Client: The target is a ComF family protein from Staphylococcus: MVRCIQCNKQFVEPLNAVTIFKPAMIFCKQCEIVWEAVRIRGKTRRCPRCLKLLGADEQMCLDCEWLARNYTLMNQLYSQFQYDGVMKTLLQRYKFDKDVALCEQLAAIISFPKQRYDLIIPIPSPVERDCQRTFNPVRMVLSHLQIRYKAIIVMDYRAKQANLSKSARMQARNPFQIVDDVDLADAQVLLIDDIYTTGLTVHQAAEKLFVRKIRKFDVFTFAR

The starting nanobody is: QVQLQESGGGLVQAGGSLRLSCAAAGRNFSIIAMGWFRQAPGKEREFVGTMWWLSGRTYYADSVKGRFIISRDNAKNTVYLQMNSLKPEDTAVYYCAAFVYNTGTNEKYVYWGQGTQVTVSS

This is the structural model for those sequences.
Amino acid sequence: MVRCIQCNKQFVEPLNAVTIFKPAMIFCKQCEIVWEAVRIRGKTRRCPRCLKLLGADEQMCLDCEWLARNYTLMNQLYSQFQYDGVMKTLLQRYKFDKDVALCEQLAAIISFPKQRYDLIIPIPSPVERDCQRTFNPVRMVLSHLQIRYKAIIVMDYRAKQANLSKSARMQARNPFQIVDDVDLADAQVLLIDDIYTTGLTVHQAAEKLFVRKIRKFDVFTFAR
Amino acid sequence: QVQLQESGGGLVQAGGSLRLSCAAAGRNFSIIAMGWFRQAPGKEREFVGTMWWLSGRTYYADSVKGRFIISRDNAKNTVYLQMNSLKPEDTAVYYCAAFVYNTGTNEKYVYWGQGTQVTVSS
């Protein structure tokens, strides 16, 4: 007999190949329904690029349109879950509690894109900066799965304090910098972050990569 | 592409102990969890216990809790099952299973060992 991690009810776990490794994340049937409620589905009217729910009057994704005025757009967002309900609760607990068991649960439920990439780059978390960098939720999942990545994007907190030209001040609004001299020319890149909202974060990070002449990028997040 | 190699089964008297081992071998994989299952003649396969690989957290079936202990050797990709205070009811074929991530295909798989017989005599 085991306990559901969502509702804490005891129940009998059926033994099969799918359930044999879920004792830490064992969901009763009621909690499985709650997880399906946050899964992003192909039947819902969504932007094909960033998966945003489109309003009845939206013929084009307005978020992608706004980003395209200032950035080279990502080719595709990969994300399985809405940032809502049970997924929001799990991610908030993971980031706040820094629980290794929640890392394992995320690793067990997410599916990464099957495409090949020349480089996988995690986005740094603002919370990571303030906590002595003992925890990065994306990097923990990647390391657990032994997915090769390079953490070459960092936050540049000092860019706001320089005496800068007008052009440099516009670039200084972008908080990211690349800290590695790795050759990125013509690379196909996957950026990984925990949550995609408007896309500003990942497009700001990608702007620095396009200075290094990458070919294109995709984005993966735990949630949208 | 991951092979599980089990060892340590055999015949033991009631009240005795045995230790089972299971090594995972292969390329381009990472372990998410490993576990032990058993099947007695005429019965369905039942959960014995599991270990989640990153945290080391273990979970056990009620029938074995307090008597069986799962441990591991990370460097050898090996999980162990220490079985103490054995009862005739523990007689079964014991199977190792591994839940792995394949870094070559970006997919998750469950692999099973061949099973090892444990017999507990009265």
């Amino acid at each position: 007999m085991v306990r559901c991690i969502q509702c804490n009810k005891q129940f009998v776990e059926p033994l099969n190949a799918v359930t044999i490794f879920k004792p830490a994340m064992i969901f009763c049937k009621q909690c499985e329904i709650v997880w399906e409620a946050v899964r992003i589905r192909g039947k819902t009217r969504r932007c094909p690029r960033c998966l945003k729910l489109l309003g009845a009057d939206e013929q084009m994704c307005l978020d992608c349109e706004w980003l395209a005025r200032n950035y080279t757009l990502m080719n595709q967002l990969y994300s399985q879950f809405q940032y809502d309900g049970v997924m929001k609760t799990l991610l908030q607990r993971y980031k706040f509690d820094k629980d290794v068991a929640l890392c394992e649960q995320l690793a067990a439920i997410i599916s990464f894109p099957k495409q090949r990439y020349d480089l996988i780059i995690p986005i740094p978390s603002p919370v990571e900066r303030d906590c002595q960098r003992t925890f990065n939720p994306v990097r923990m999942v990647l390391s657990h799965l032994q997915i090769r990545y390079k953490a070459i994007i960092v936050m540049d907190y000092r860019a706001k304090q320089a005496n800068l030209s007008k052009s440099a001040r516009m670039q200084a609004r972008n908080p990211f910098q690349i800290v590695d001299d790795v050759d990125l020319a013509d690379a196909q890149v996957l950026l990984i972050d925990d949550i995609y909202t408007t896309g500003l974060t990942v497009h700001q990070a990608a702007e620095k990569l396009f200075v290094r002449k990458i070919r294109k990028f995709d984005v993966f997040t735990f949630a949208r | 592409q991951v092979q599980l190699q089990e060892s340590g089964g055999g015949l033991v008297q009631a009240g005795g102990s045995l230790r089972l081992s299971c090594a995972a071998a292969g390329r381009n994989f990472s372990i998410i969890a490993m576990g032990w299952f058993r099947q007695a003649p005429g019965k369905e396969r039942e959960f014995v216990g599991t270990m989640w690989w990153l945290s080391g957290r273990t979970y056990y079936a009620d029938s074995v809790k307090g008597r069986f202990i799962i441990s591991r050797d990370n460097a050898k990709n090996t999980v162990y099952l220490q079985m103490n205070s054995l009862k005739p009811e523990d007689t079964a074929v014991y199977y190792c299973a591994a839940f792995v991530y394949n870094t070559g295909t970006n997919e998750k798989y469950v692999y099973w060992g061949q099973g090892t017989q444990v017999t507990v005599s009265s």

Consultant: Every structure and outcome here is a computed prediction, with no experiment to confirm it.

Client: Do the binder substitutions Ser30→Leu and Gly35→Lys tend to improve or spoil binding?

Consultant: They are predicted to spoil it badly. In the parent, the best design so far, CDR1's Ser30 hydrogen-bonds to the target's Leu145 backbone, while Gly35 grazes target Phe21. With both enlarged, no reliable binding pose emerges. Either could crowd its surroundings.

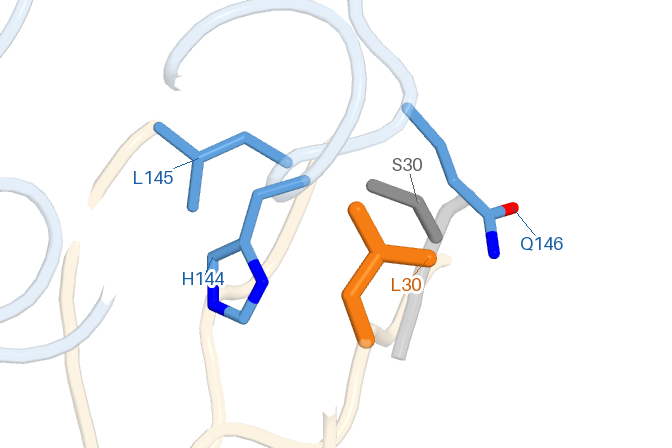
Ser30→Leu, with the old side chain gray, the new one orange, and target His144, Leu145 and Gln146 blue. Throughout, dashed lines are the polar contacts of just the one model drawn; a bond that most other predictions lack is treated as absent in the text.

Client: Should Tyr101→Trp be considered a gain-of-binding substitution?

Consultant: No, it loses much of its predicted binding. Tyr101 in CDR3 rests against the target's hydrophobic Phe112, Leu145 and Ile147, whereas the tryptophan design finds no convincing placement. The double ring is probably too large for this patch.

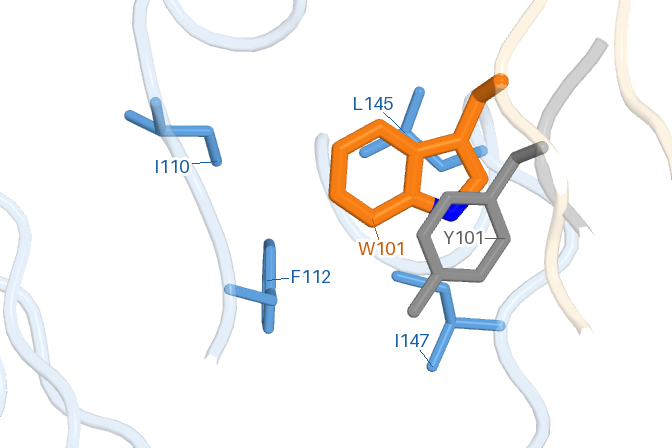
Tyr101→Trp beside target Phe112, Leu145 and Ile147.

Client: Were the binder to carry Thr103→Tyr, how would it fare?

Consultant: Likely worse than the parent. CDR3's Thr103 only brushes target Leu145 and Gln146. Tyrosine leans on Gln146, but the binder shifts, gaining contacts with target Ile5 and Arg3 while its Ala97, Phe99 and Val110 lose target Phe21. That lost hydrophobic packing may outweigh the gains.

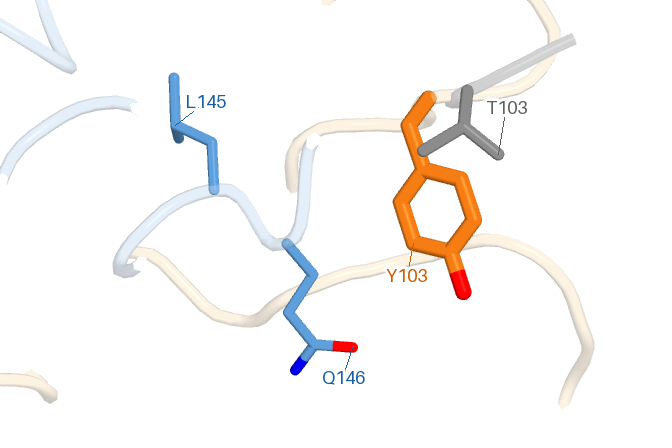
Thr103→Tyr beside target Leu145 and Gln146.

Client: Do Leu54→Asp, Arg57→Tyr and Tyr59→Arg improve affinity?

Consultant: No, predicted affinity drops sharply, and no dependable complex forms. Of these CDR2 residues, only Leu54 is well engaged in the parent, nestling against target Val100, Cys103, Glu104 and His144. Aspartate would put a negative charge beside Glu104, a plausible cause, though the other substitutions may contribute.

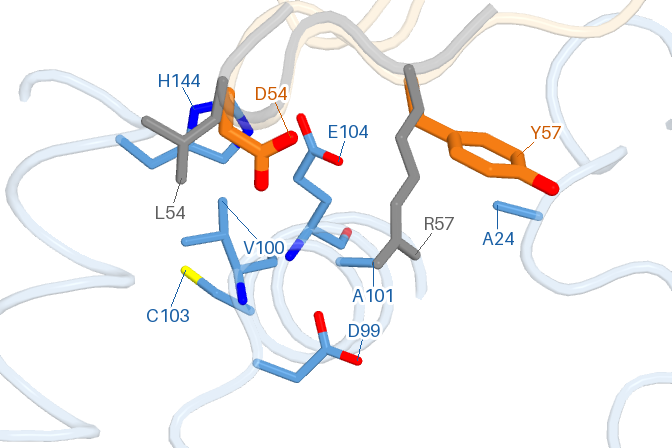
Leu54→Asp and Arg57→Tyr laid onto the parent's pose, near target Asp99, Val100, Glu104 and His144.

Client: Does Ser55→Asn tend to help or harm binding?

Consultant: It is expected to harm it greatly. Ser55 in CDR2 hydrogen-bonds to target Glu104 through both backbone and side chain. With asparagine, the binder has no settled pose, suggesting that a longer amide cannot replace the compact hydroxyl here.

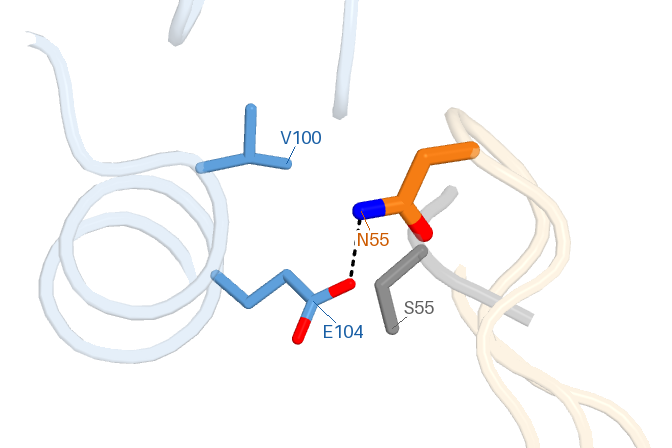
Ser55→Asn beside target Val100 and Glu104.

Client: Does Ile32→Asp count as a gain in binding?

Consultant: No, it is a large predicted loss. CDR1's Ile32 lies against target Leu145, and the aspartate design cannot be placed with confidence. Burying a charge against leucine probably costs hydration without offering a polar partner.

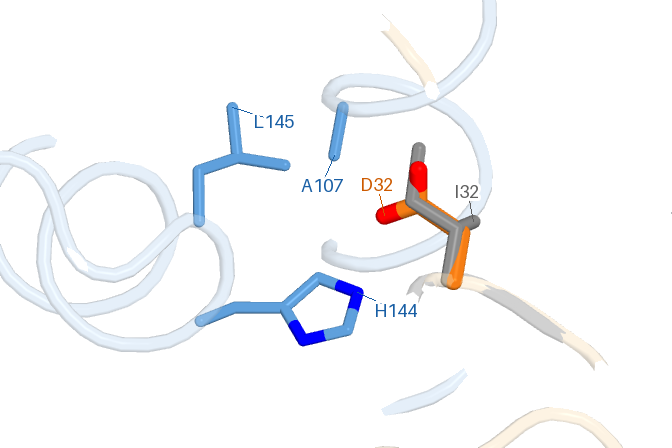
Ile32→Asp laid onto the parent's pose, near target His144 and Leu145.

Client: How would a design with Phe29→Leu, Leu54→Tyr and Ser55→Gly fare?

Consultant: Likely far worse than the parent, with no trustworthy pose. Phe29 in CDR1 hardly reaches target Gln146, but Leu54 and Ser55 both hold target Glu104. Adding a bulky ring and removing a hydroxyl may disrupt that grip, although the three effects are inseparable.

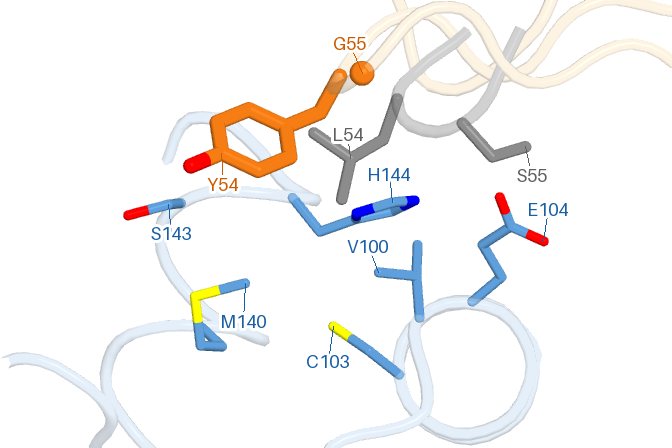
Leu54→Tyr and Ser55→Gly near target Val100, Glu104 and His144.

Client: Is affinity improved by Ala33→Pro, Met34→Tyr and Ser55→Asp?

Consultant: No, computed affinity falls steeply, and the pose becomes uncertain. In the parent's CDR1, Ala33 contacts target Phe21 and Met34 skims it. Proline and tyrosine could distort that loop, while aspartate at 55 could repel the target's Glu104.

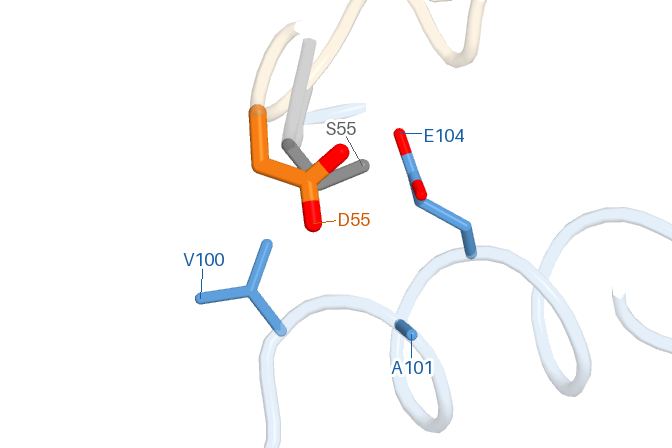
Ser55→Asp laid onto the parent's pose, near target Val100, Ala101 and Glu104.

Client: Do Trp52→Phe and Phe99→Tyr tend to improve or spoil binding?

Consultant: They spoil modelled binding severely. CDR2's Trp52 covers target Glu104 and Ala108, and CDR3's Phe99 meets target Phe21 and Ala108. Both positions stay aromatic, yet no credible pose remains. The smaller ring may cover too little, or the added hydroxyl may suit its nonpolar neighbours poorly.

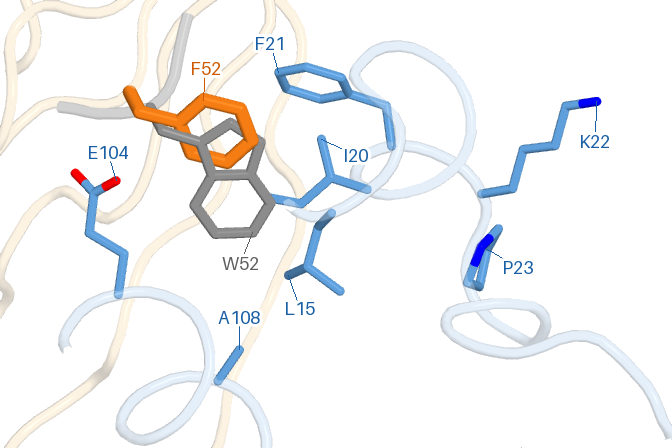
Trp52→Phe with target Phe21, Glu104 and Ala108.

Client: Should Ile32→Leu, Ala33→Ile and Tyr101→Phe be considered a gain-of-binding design?

Consultant: Yes, it gains predicted binding and becomes the parent. Binder residue 32 moves from target Leu145 to His144, and residue 33 from target Phe21 to Met25. Phe101 keeps tyrosine's hydrophobic partners, so the hydroxyl appears dispensable. The pose shifts too, bringing framework Phe47 onto target Met1 and Val2, and Trp52 onto target Ile5. No single substitution can take the credit.

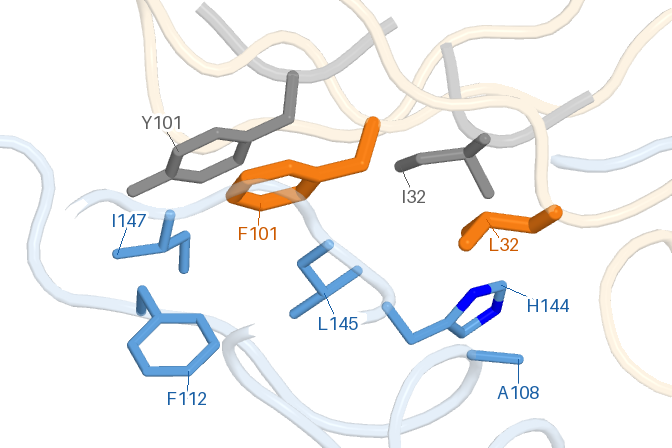
Tyr101→Phe and Ile32→Leu near target Phe112, His144, Leu145 and Ile147.

Client: Were this parent to carry Trp52→His and Leu54→Lys, how would it fare?

Consultant: Likely far worse. Trp52 now spans target Ile5, Glu104, Gln105 and Ala108, while Leu54 meets target Val100, Glu104 and His144. The polar replacements leave no reliable pose. Lysine might seem a match for Glu104, but nonpolar packing may matter more here.

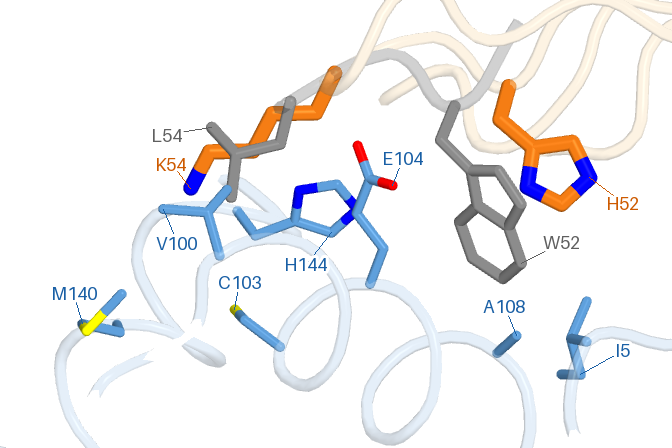
Trp52→His and Leu54→Lys near target Ile5, Val100, Glu104 and Ala108.

Client: Does Thr103→Gln improve affinity?

Consultant: Yes, predicted affinity improves, and the substitution is carried forward. Glutamine keeps threonine's contact with target Gln146 and adds a hydrogen bond to the Leu145 backbone. The binder's Ser30 also gains one to Gln146. A flexible amide seems to reach a partner that neither threonine nor tyrosine bonds to.

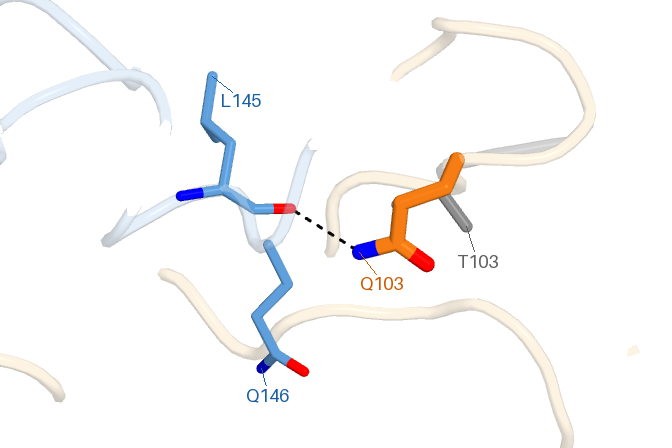
Thr103→Gln beside target Leu145 and Gln146.

Client: Do Phe99→Tyr, Gln103→Thr and Asn106→Arg tend to strengthen or weaken binding?

Consultant: They are predicted to weaken it. Residue 99 loosens its contact with target Ala108, and both newly gained hydrogen bonds disappear. In CDR3, residue 106 stays against target Phe112 but switches its hydrogen bond from the backbone of Pro113 to that of Gln115. Reverting 103 probably explains part of the loss.

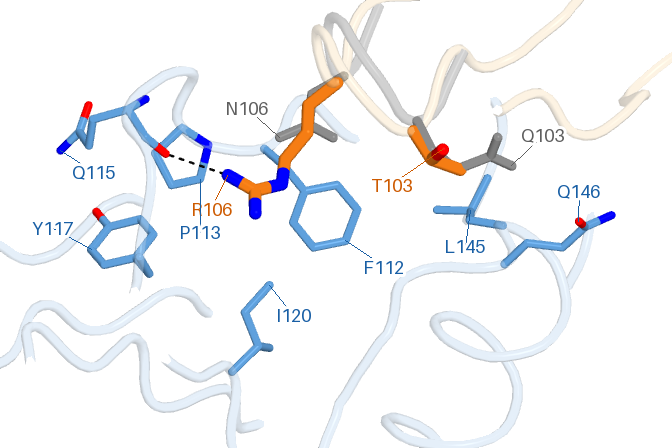
Asn106→Arg and Gln103→Thr near target Phe112, Pro113, Gln115, Leu145 and Gln146.

Client: Is Ser30→Ala with Gly104→Lys a gain-of-binding design?

Consultant: Yes, it gains computed binding and is the new parent. Ala30 gives up serine's hydrogen bonds but still sits against target Leu145 and Gln146. In CDR3, Gly104 has no lasting contact, whereas Lys104 hydrogen-bonds to target Arg116. That bond uses lysine's backbone, so it is no evidence that positive charge helps, and either substitution could drive the gain.

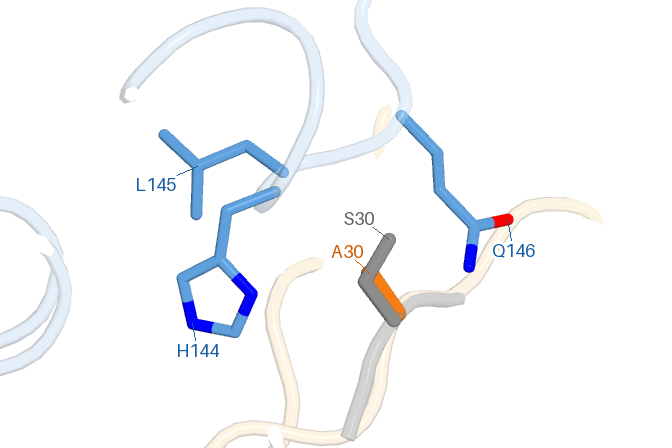
Ser30→Ala beside target His144, Leu145 and Gln146.

Client: How would the binder fare with Ser55→Gly, Phe101→Tyr and Lys104→Pro?

Consultant: Likely worse than the parent. Gly55 keeps only the backbone hydrogen bond to target Glu104, Pro104 loses target Arg116, and Tyr101 retains target Leu145 and Ile147. Elsewhere the binder gains contacts with Ile20 and Phe21 on the target but loses one with Gln105. The missing hydrogen bonds may account for the decline.

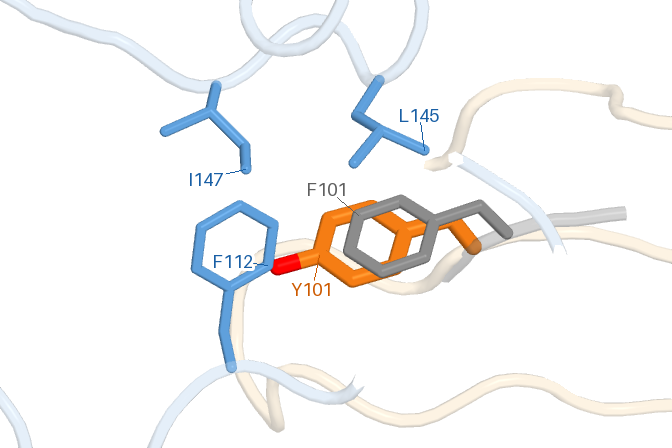
Phe101→Tyr beside target Phe112, Leu145 and Ile147.

Client: Do Ile31→Ala and Phe99→Tyr improve affinity?

Consultant: No, expected affinity drops. CDR1's residue 31 only grazes target His144 either way. In this parent, Phe99 rests on target Pro23 and Ile26, and tyrosine keeps just Pro23. Its hydroxyl may be unwelcome there, though trimming Ile31 could also alter CDR1.

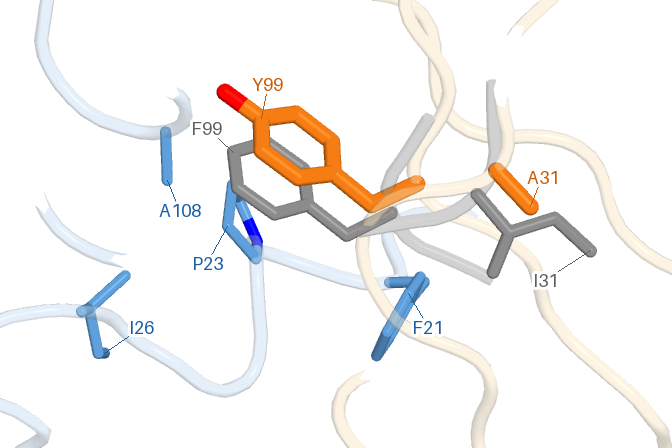
Phe99→Tyr and Ile31→Ala with target Phe21, Pro23, Ile26 and Ala108.

Client: Which design is best overall?

Consultant: The one carrying Ser30→Ala, Ile32→Leu, Ala33→Ile, Tyr101→Phe, Thr103→Gln and Gly104→Lys. It has a confidently modelled interface and is predicted to bind far better than the start. Its sequence is: QVQLQESGGGLVQAGGSLRLSCAAAGRNFAILIMGWFRQAPGKEREFVGTMWWLSGRTYYADSVKGRFIISRDNAKNTVYLQMNSLKPEDTAVYYCAAFVFNQKTNEKYVYWGQGTQVTVSS

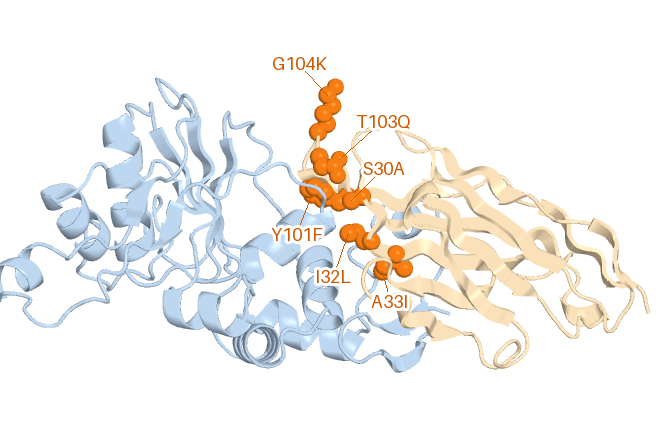
The whole final complex, target pale blue and binder pale orange, with side chains that differ from the start as orange spheres.

Client: What does this target want from a binder?

Consultant: The predictions favor a close CDR2 fit around target Glu104: a broad aromatic Trp52, an aliphatic Leu54 and a small, hydrogen-bonding Ser55. Along target His144 to Ile147, they favor a small residue at binder position 30, nonpolar Leu32 and Phe101, and Gln103, whose amide reaches the target backbone. Only Gln103 shows its benefit as a lone substitution.

Further along CDR3, Lys104 bonds to target Arg116, Asn106 and Lys108 bond to the target backbone, and Glu107 forms a salt bridge with target Lys114. The binder's Phe99 and Val110, with framework Phe37, Phe47 and Trp112, cover hydrophobic residues near the target's N-terminus. Several of these positions are never varied, so their support comes from modelled contacts alone.

The predictions disfavor aspartate at 32, asparagine at 55, tryptophan at 101 and tyrosine at 103, each on its own. Designs that replace Trp52 or Leu54, or put tyrosine at 99, also consistently fare worse, though always alongside other substitutions.